A binder for RimI, the ribosomal protein S18 acetylase of Mesorhizobium, faces a chemically mixed site. Aliphatic side chains and tyrosines lie among acidic and basic residues, so the binder must cover nonpolar surface without leaving polar groups buried and unpaired.

The target sequence is: MFVRTASERDLPEASRLIGESLHAAYDAIYGADMVDGIARALYSRAALKTAIGRPLSEFLVADDGVAIAGVAFAAAPDDNDRVVDVLGLYVLPALQGRGIGGMLLQELEESFFETERIRLEVDARNLRALGFLEGEGYERKGERREEVLQATLVTLDKSLV

The starting minibinder, 67 residues long, is: MVFNWEEARRIARMSEDEMEAYVEERAPDPEERRELLRALRQFVAVWRRAFGRSRRGFRRRRRRRRR

Predicted structure:
Amino acid sequence: MFVRTASERDLPEASRLIGESLHAAYDAIYGADMVDGIARALYSRAALKTAIGRPLSEFLVADDGVAIAGVAFAAAPDDNDRVVDVLGLYVLPALQGRGIGGMLLQELEESFFETERIRLEVDARNLRALGFLEGEGYERKGERREEVLQATLVTLDKSLV
Amino acid sequence: MVFNWEEARRIARMSEDEMEAYVEERAPDPEERRELLRALRQFVAVWRRAFGRSRRGFRRRRRRRRR
Repeated sequence: MFVRTASERDLPEASRLIGESLHAAYDAIYGADMVDGIARALYSRAALKTAIGRPLSEFLVADDGVAIAGVAFAAAPDDNDRVVDVLGLYVLPALQGRGIGGMLLQELEESFFETERIRLEVDARNLRALGFLEGEGYERKGERREEVLQATLVTLDKSLV
Repeated sequence: MVFNWEEARRIARMSEDEMEAYVEERAPDPEERRELLRALRQFVAVWRRAFGRSRRGFRRRRRRRRR
């Protein structure tokens, strides 16, 4: 298994993988209808095609030689290229717990020149994701209320310098 | 599991005209535009059903502010 940059050929499989991962993680929290809406609106093949072309970004897949097992993507905010935001990190539910998420995240951490910090937000109720990120050396930095999904989001970050 | 919370928030607040502009910028193929627009409408509809039940005042204020 190795991590590589995604191409447009990967997008149908990536979209399906992301949808499955979101449903496994969030159906119990947001309801299946809401999760399905999120997956289609943000992570359809068409939506992902825009993400692949984004400047100052990386879009990665974990490739086992047959299929993709995980997807990650991150981008620098428009107004601060010393920080990178992880905008997606997904592993097929059946393949979780095998270090694939760590491989993807480590490759993202190494992909950005001059980046000093990498950060992300996770719903406070997603205990598996929080435990994983802390095991990867991320530290909780704060919380905020997200009103659209009525979620408490935990901000985590890690210094890359 | 990490997703783009800011984009979800932006889409949930879109008007119909904003959704149409959004998909026109992002999907060059007419079929892809139609599929994406359907997805945006579905998300907004689900959000409004859940949010409207918990935010009655918000719904009323939006109606009052229409032109």

Every structure and shift in binding described here is predicted, not measured.

Is a binder with W5→Y and R55→A predicted to bind less well than the starting design? No, comparable binding is expected. In the binder's first helix, W5 lies against target Y30, D123, L149 and L153. Tyrosine keeps both leucine contacts, meets target E121 and E146, and hydrogen-bonds to Y30, perhaps compensating for its smaller ring. Position 55 has no lasting contact either way. The start remains the running best.

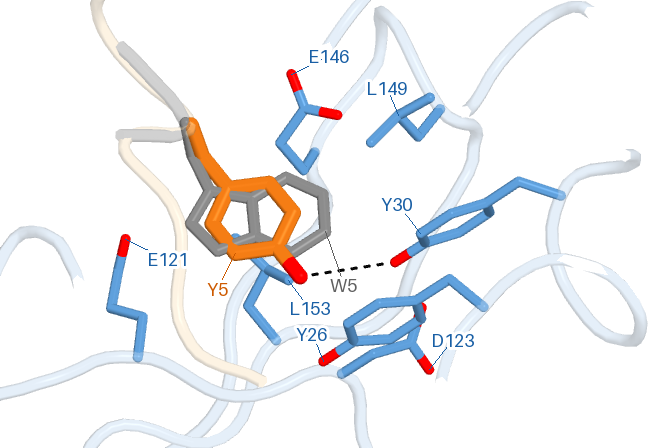
W5→Y is shown near target Y30, L149 and L153, with the old side chain gray, the new one orange and target residues blue. Each close-up shows one of several predicted models, with close polar atoms joined by dashes; a bond that most other predictions lack is treated as absent in the text.

Is the variant with R9→L and F43→K predicted to retain less affinity than the running best? Yes, it is predicted to retain far less. Binder R9 originally touches target V148, while F43 covers target G37, I38 and A41. Burying a lysine on that nonpolar patch could be costly, but the variant cannot be placed reliably, and neither change is isolated.

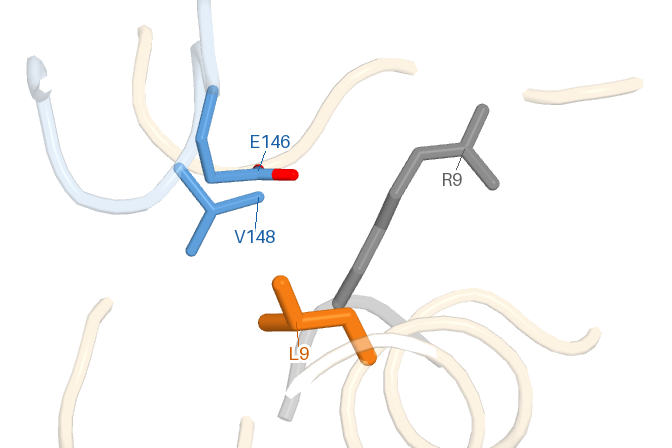
R9→L is shown with target E146 and V148.

How do F3→W and R26→H affect this binder? It probably underperforms the running best. In the binder's N-terminal loop, F3 meets target Y26, I38, Y43 and L149. Tryptophan leaves L149 but adds L22, Y30 and L42, while binder H26 keeps the arginine's contact with target T50 and adds a backbone hydrogen bond. These added contacts do not explain the decline.

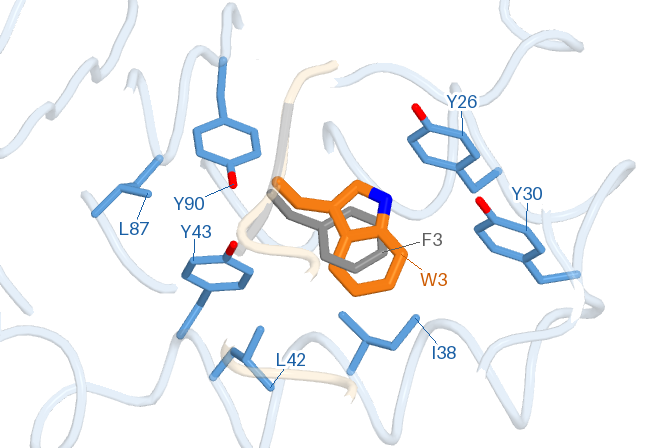
F3→W is shown among target Y26, Y30, I38, L42 and Y43.

What happens to binding with V2→P, F3→Y, L36→G and R49→H? It likely falls sharply, and no dependable bound arrangement emerges. Binder V2 normally rests on target V86, G88, L89 and L120, with a backbone hydrogen bond to Y90, whereas binder L36 and R49 only graze the target. Proline may distort the loop and glycine may loosen the third helix, but the four changes cannot be separated.

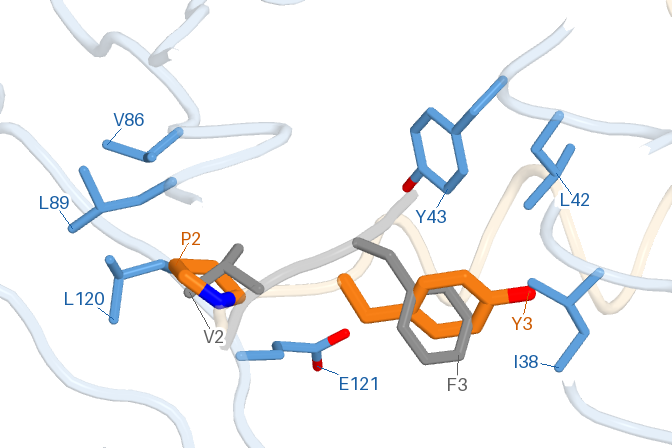
F3→Y and V2→P are shown with target I38, Y43, V86, L89 and L120.

Does E7→L reduce predicted binding? No, binding is expected to hold. Both side chains lean from the first helix onto target L42, suggesting that this contact needs some hydrocarbon surface but no charge. The change is not kept.

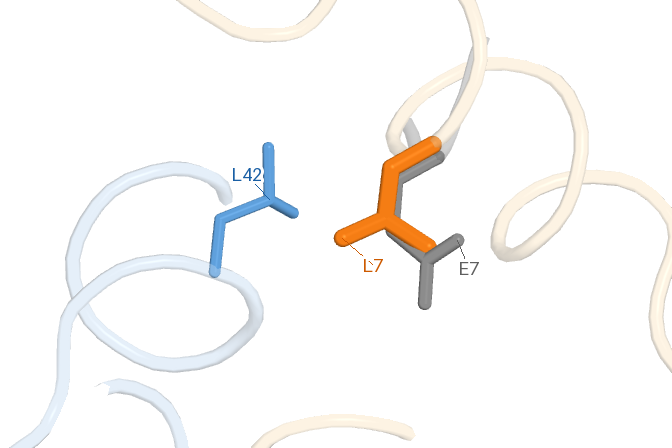
E7→L is shown beside target L42.

Were the binder to carry V2→M, N4→L, E7→Q and F43→Y, how would it fare? Likely much worse than the running best. The changes affect both the loop, where binder V2 and N4 make backbone hydrogen bonds with target Y90, Y43 and L87, and the helical contacts around target I38 and L42. Larger side chains may crowd these sites, though without a trustworthy model of the complex the cause stays open.

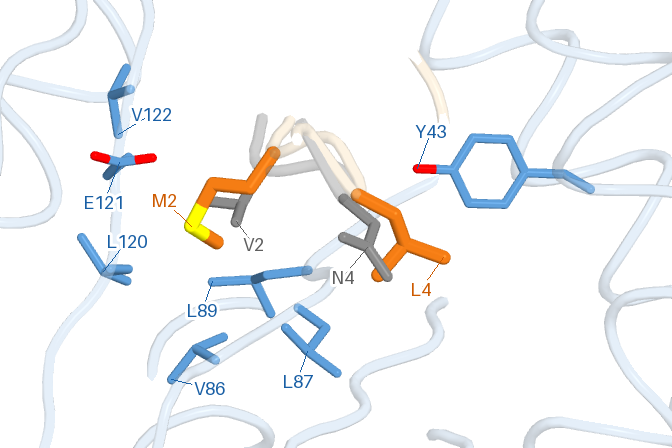
V2→M and N4→L are shown with target Y43, V86, L87 and L120.

Is weaker binding expected with R9→L and F43→W? Yes, weaker binding is predicted, and the binder's placement is uncertain. Tryptophan may be too bulky for the target helix at G37, I38 and A41. However, both losing pairs containing R9→L also remove the arginine beside target V148, which could contribute.

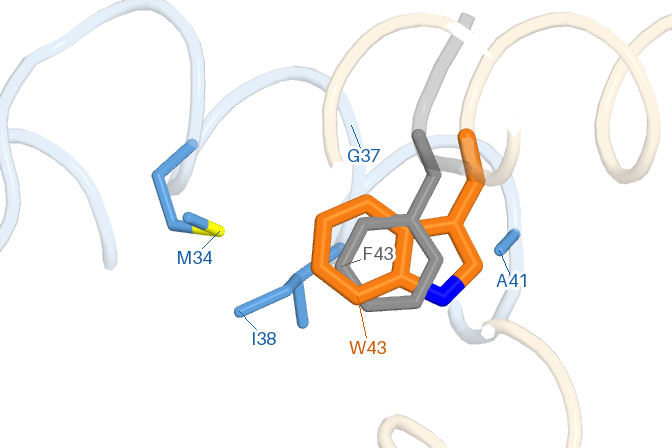
F43→W is shown with target M34, G37, I38 and A41.

Is the variant with R9→V and R49→V expected to retain less affinity? Yes, its predicted affinity is lower. Binder V9 still touches target V148 and also meets E146, while position 49 loses a glancing contact with target D33. Removing positive charges near these acidic residues may be the cost, as may valine's reluctance to form helices.

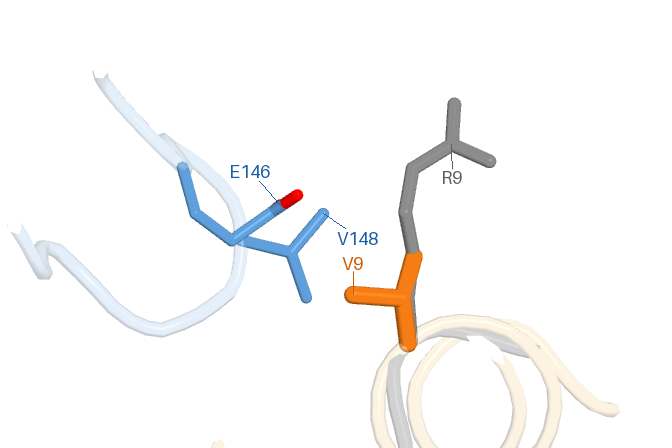
R9→V is shown beside target E146 and V148.

How do I11→L, A12→L, L40→E and F51→S affect the binder? It probably matches the running best. Binder L11 skims target L42, L12 stays on target V148, E40 largely withdraws from target A41, and S51 picks up target Q150. Binder R9 gains salt bridges to target E121 and E146, but it and binder W47 stop packing against V148. Gains and losses may cancel, and nothing is carried forward.

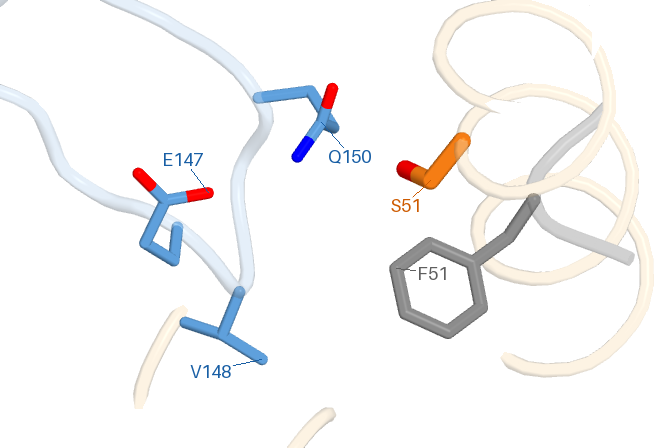
F51→S is shown with target E147, V148 and Q150.

What happens to binding with F3→I and Q42→S? It likely goes up, and both changes enter the running best. Binder I3 settles against target L22 and Y26, a narrower footprint than phenylalanine's, while S42 gives up glutamine's hydrogen bond to target R40. A compact branched side chain may fit the loop's surroundings more easily, but the contacts do not explain the gain or assign it to either change.

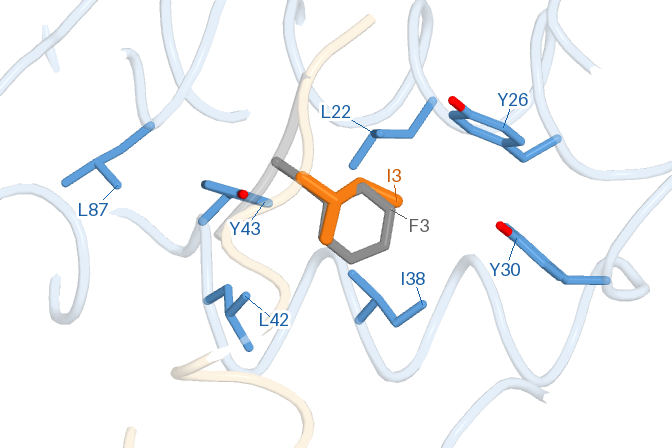
F3→I is shown among target L22, Y26, I38 and Y43.

Do V2→I and F51→N reduce predicted binding? No, it is expected to hold, and neither is kept. Binder I2 preserves the backbone hydrogen bond to target Y90 and adds contact with V86 and L89. Binder N51 only brushes the target, where phenylalanine now covers M34, L149 and Q150. Better packing in one place may offset poorer packing in the other.

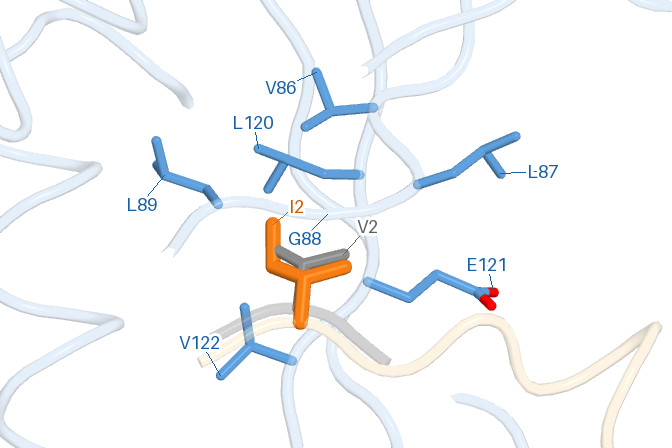
V2→I is shown with target V86, L87, G88, L89 and L120.

Were the binder to carry E32→K, how would it fare? Likely worse than the running best. From the third helix, E32 forms salt bridges with target R45 and K49. Lysine removes both and puts a positive charge near R45, so this single change points to a need for charge complementarity.

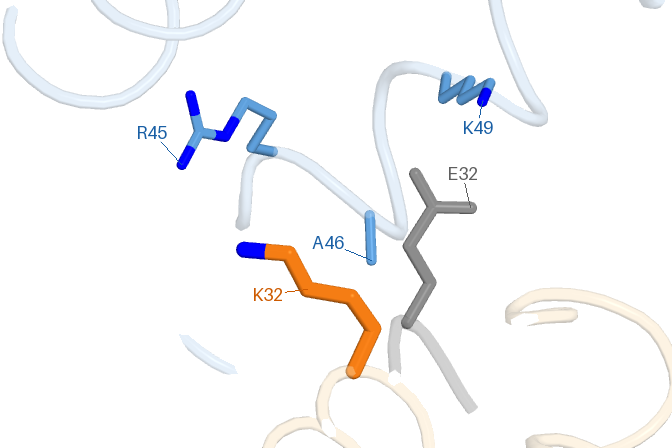
E32→K is shown with target R45, A46 and K49.

Is the A39→D variant predicted to bind less well? No; better binding is expected, and D39 joins the running best. Alanine and aspartate both rest against target R40 from the third helix. Packing alone does not account for the gain, but attraction between carboxylate and arginine is a plausible reason.

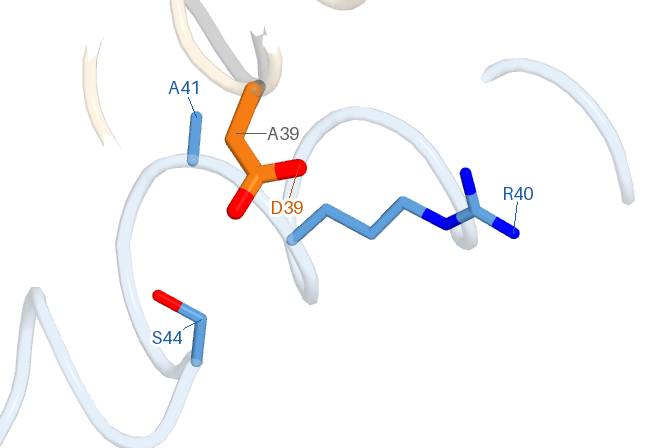
A39→D is shown near target R40, A41 and S44.

Does the A12→K variant retain less predicted affinity? No, it is expected to retain about the same, so alanine stays. Lysine touches target V148 just as alanine does, presumably through its hydrocarbon stem. Leucine makes that contact too, suggesting a tolerant position on the first helix.

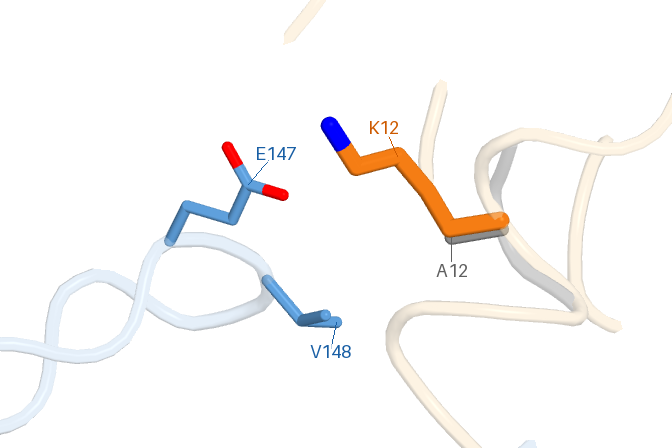
A12→K is shown beside target E147 and V148.

How do E6→R and A27→L affect the binder? It probably outperforms the running best, and both are carried forward. Neither original residue touches the target consistently. Binder R6 forms a salt bridge with target D85, despite nearby R119, and L27 reaches from a loop onto target K49 and T50. Either new contact could supply the benefit.

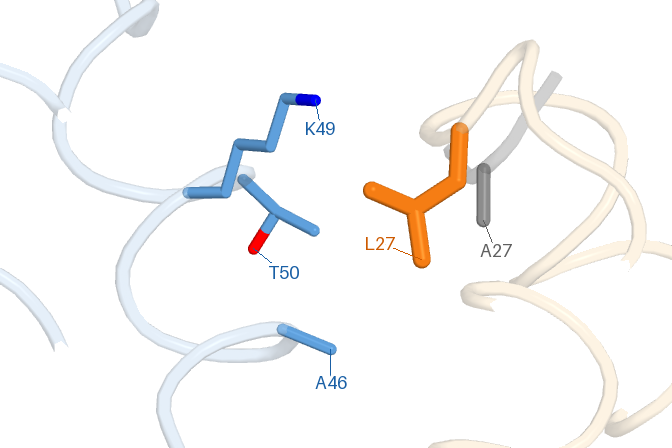
A27→L is shown with target A46, K49 and T50.

What happens to binding with W5→Y, F43→L, S54→L and F58→L? It likely rises, and all four are kept. Binder Y5 hydrogen-bonds to target Y30 while retaining L149 and L153, and L43 covers target G37, I38 and A41 as phenylalanine does. Binder L54 gains contact with target E147, position 58 stays uninvolved, and binder R6 switches its salt bridge to target E121. No change can claim the gain alone, particularly as W5→Y is neutral in its trial with R55→A.

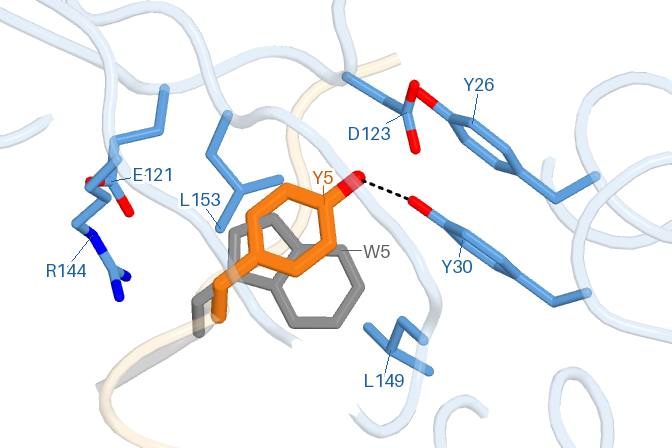
W5→Y is shown among target Y30, E121, L149 and L153.

Do V46→T and F51→Y reduce predicted binding? No, it is expected to hold, and neither is adopted. Binder T46 keeps valine's contact with target M34 but loses D33, while either ring at position 51 lies on target V148. Hydrogen bonds from binder D39 and S42 to target S44 and R40 disappear without an evident net cost.

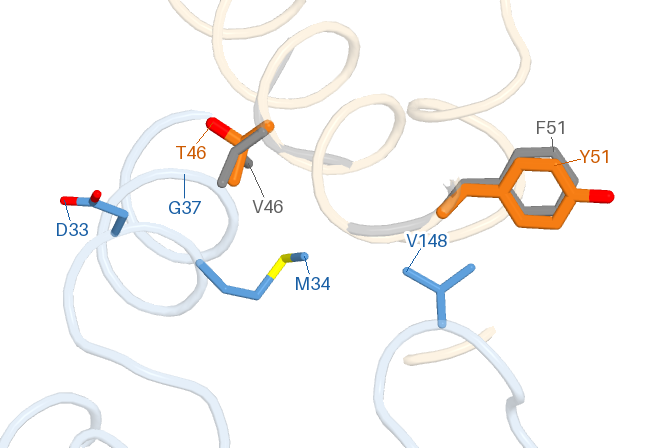
V46→T and F51→Y are shown with target D33, M34 and V148.

Were the binder to carry V46→T alone, how would it fare? Likely worse than the running best. Contact with target D33 is again lost, and binder V2 and Y5 shed some contacts while others form. A hydroxyl in place of a methyl may suit target M34 poorly. F51→Y apparently offsets this in the paired trial, though its contacts do not show how.

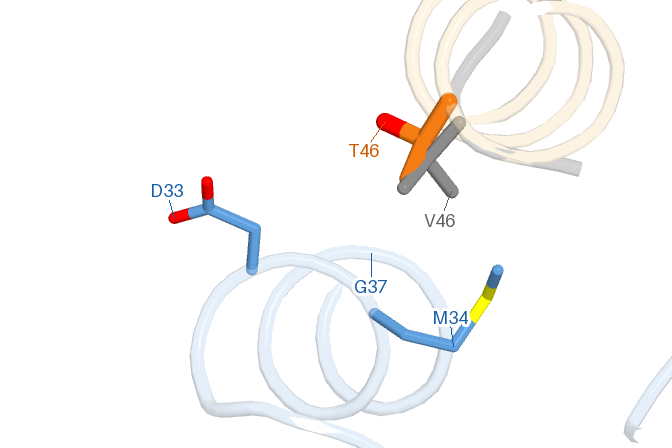
V46→T is shown beside target D33, M34 and G37.

The overall best design carries F3→I, W5→Y, E6→R, A27→L, A39→D, Q42→S, F43→L, S54→L and F58→L, and is predicted to bind far better than the start.

Its sequence is: MVINYREARRIARMSEDEMEAYVEERLPDPEERRELLRDLRSLVAVWRRAFGRLRRGLRRRRRRRRR

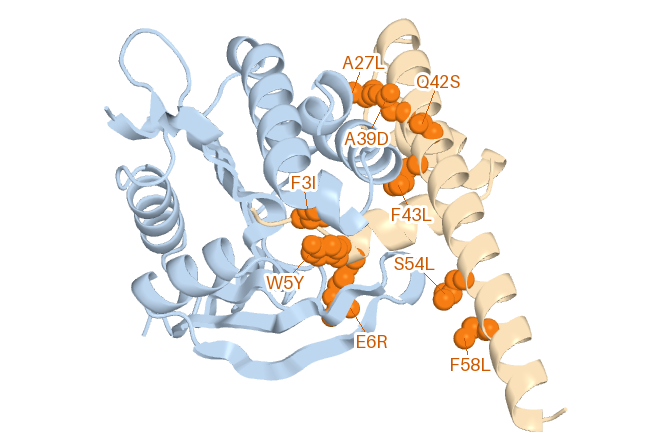
The final complex is shown with the target pale blue, the binder pale orange and side chains that differ from the start as orange spheres.

The predictions favor an N-terminal binder loop that combines backbone hydrogen bonds, to target Y26, Y43, L89 and Y90, with compact aliphatic side chains at positions 2 and 3. In the first helix, they favor a design with Y5 hydrogen-bonded to target Y30, and R6 and R9 paired with target E121 and E146. Binder positions 7 and 12 appear tolerant.

Along the third helix, the clearest preference is for acids facing the target's basic residues: binder E32 pairs with target R45 and K49, and D39 with target R40 in the final model. Nonpolar binder residues complete the interface, with L27 on target K49 and T50, L43 on G37, I38 and A41, V46 on D33 and M34, and W47 on M34, V148 and L149.

The predictions argue directly against lysine at binder position 32 and a lone threonine at 46. Less certainly, because these changes come in groups, they discourage replacing R9 with an aliphatic residue, proline or methionine at 2, larger aromatics at 3, leucine at 4, and lysine or larger rings at 43.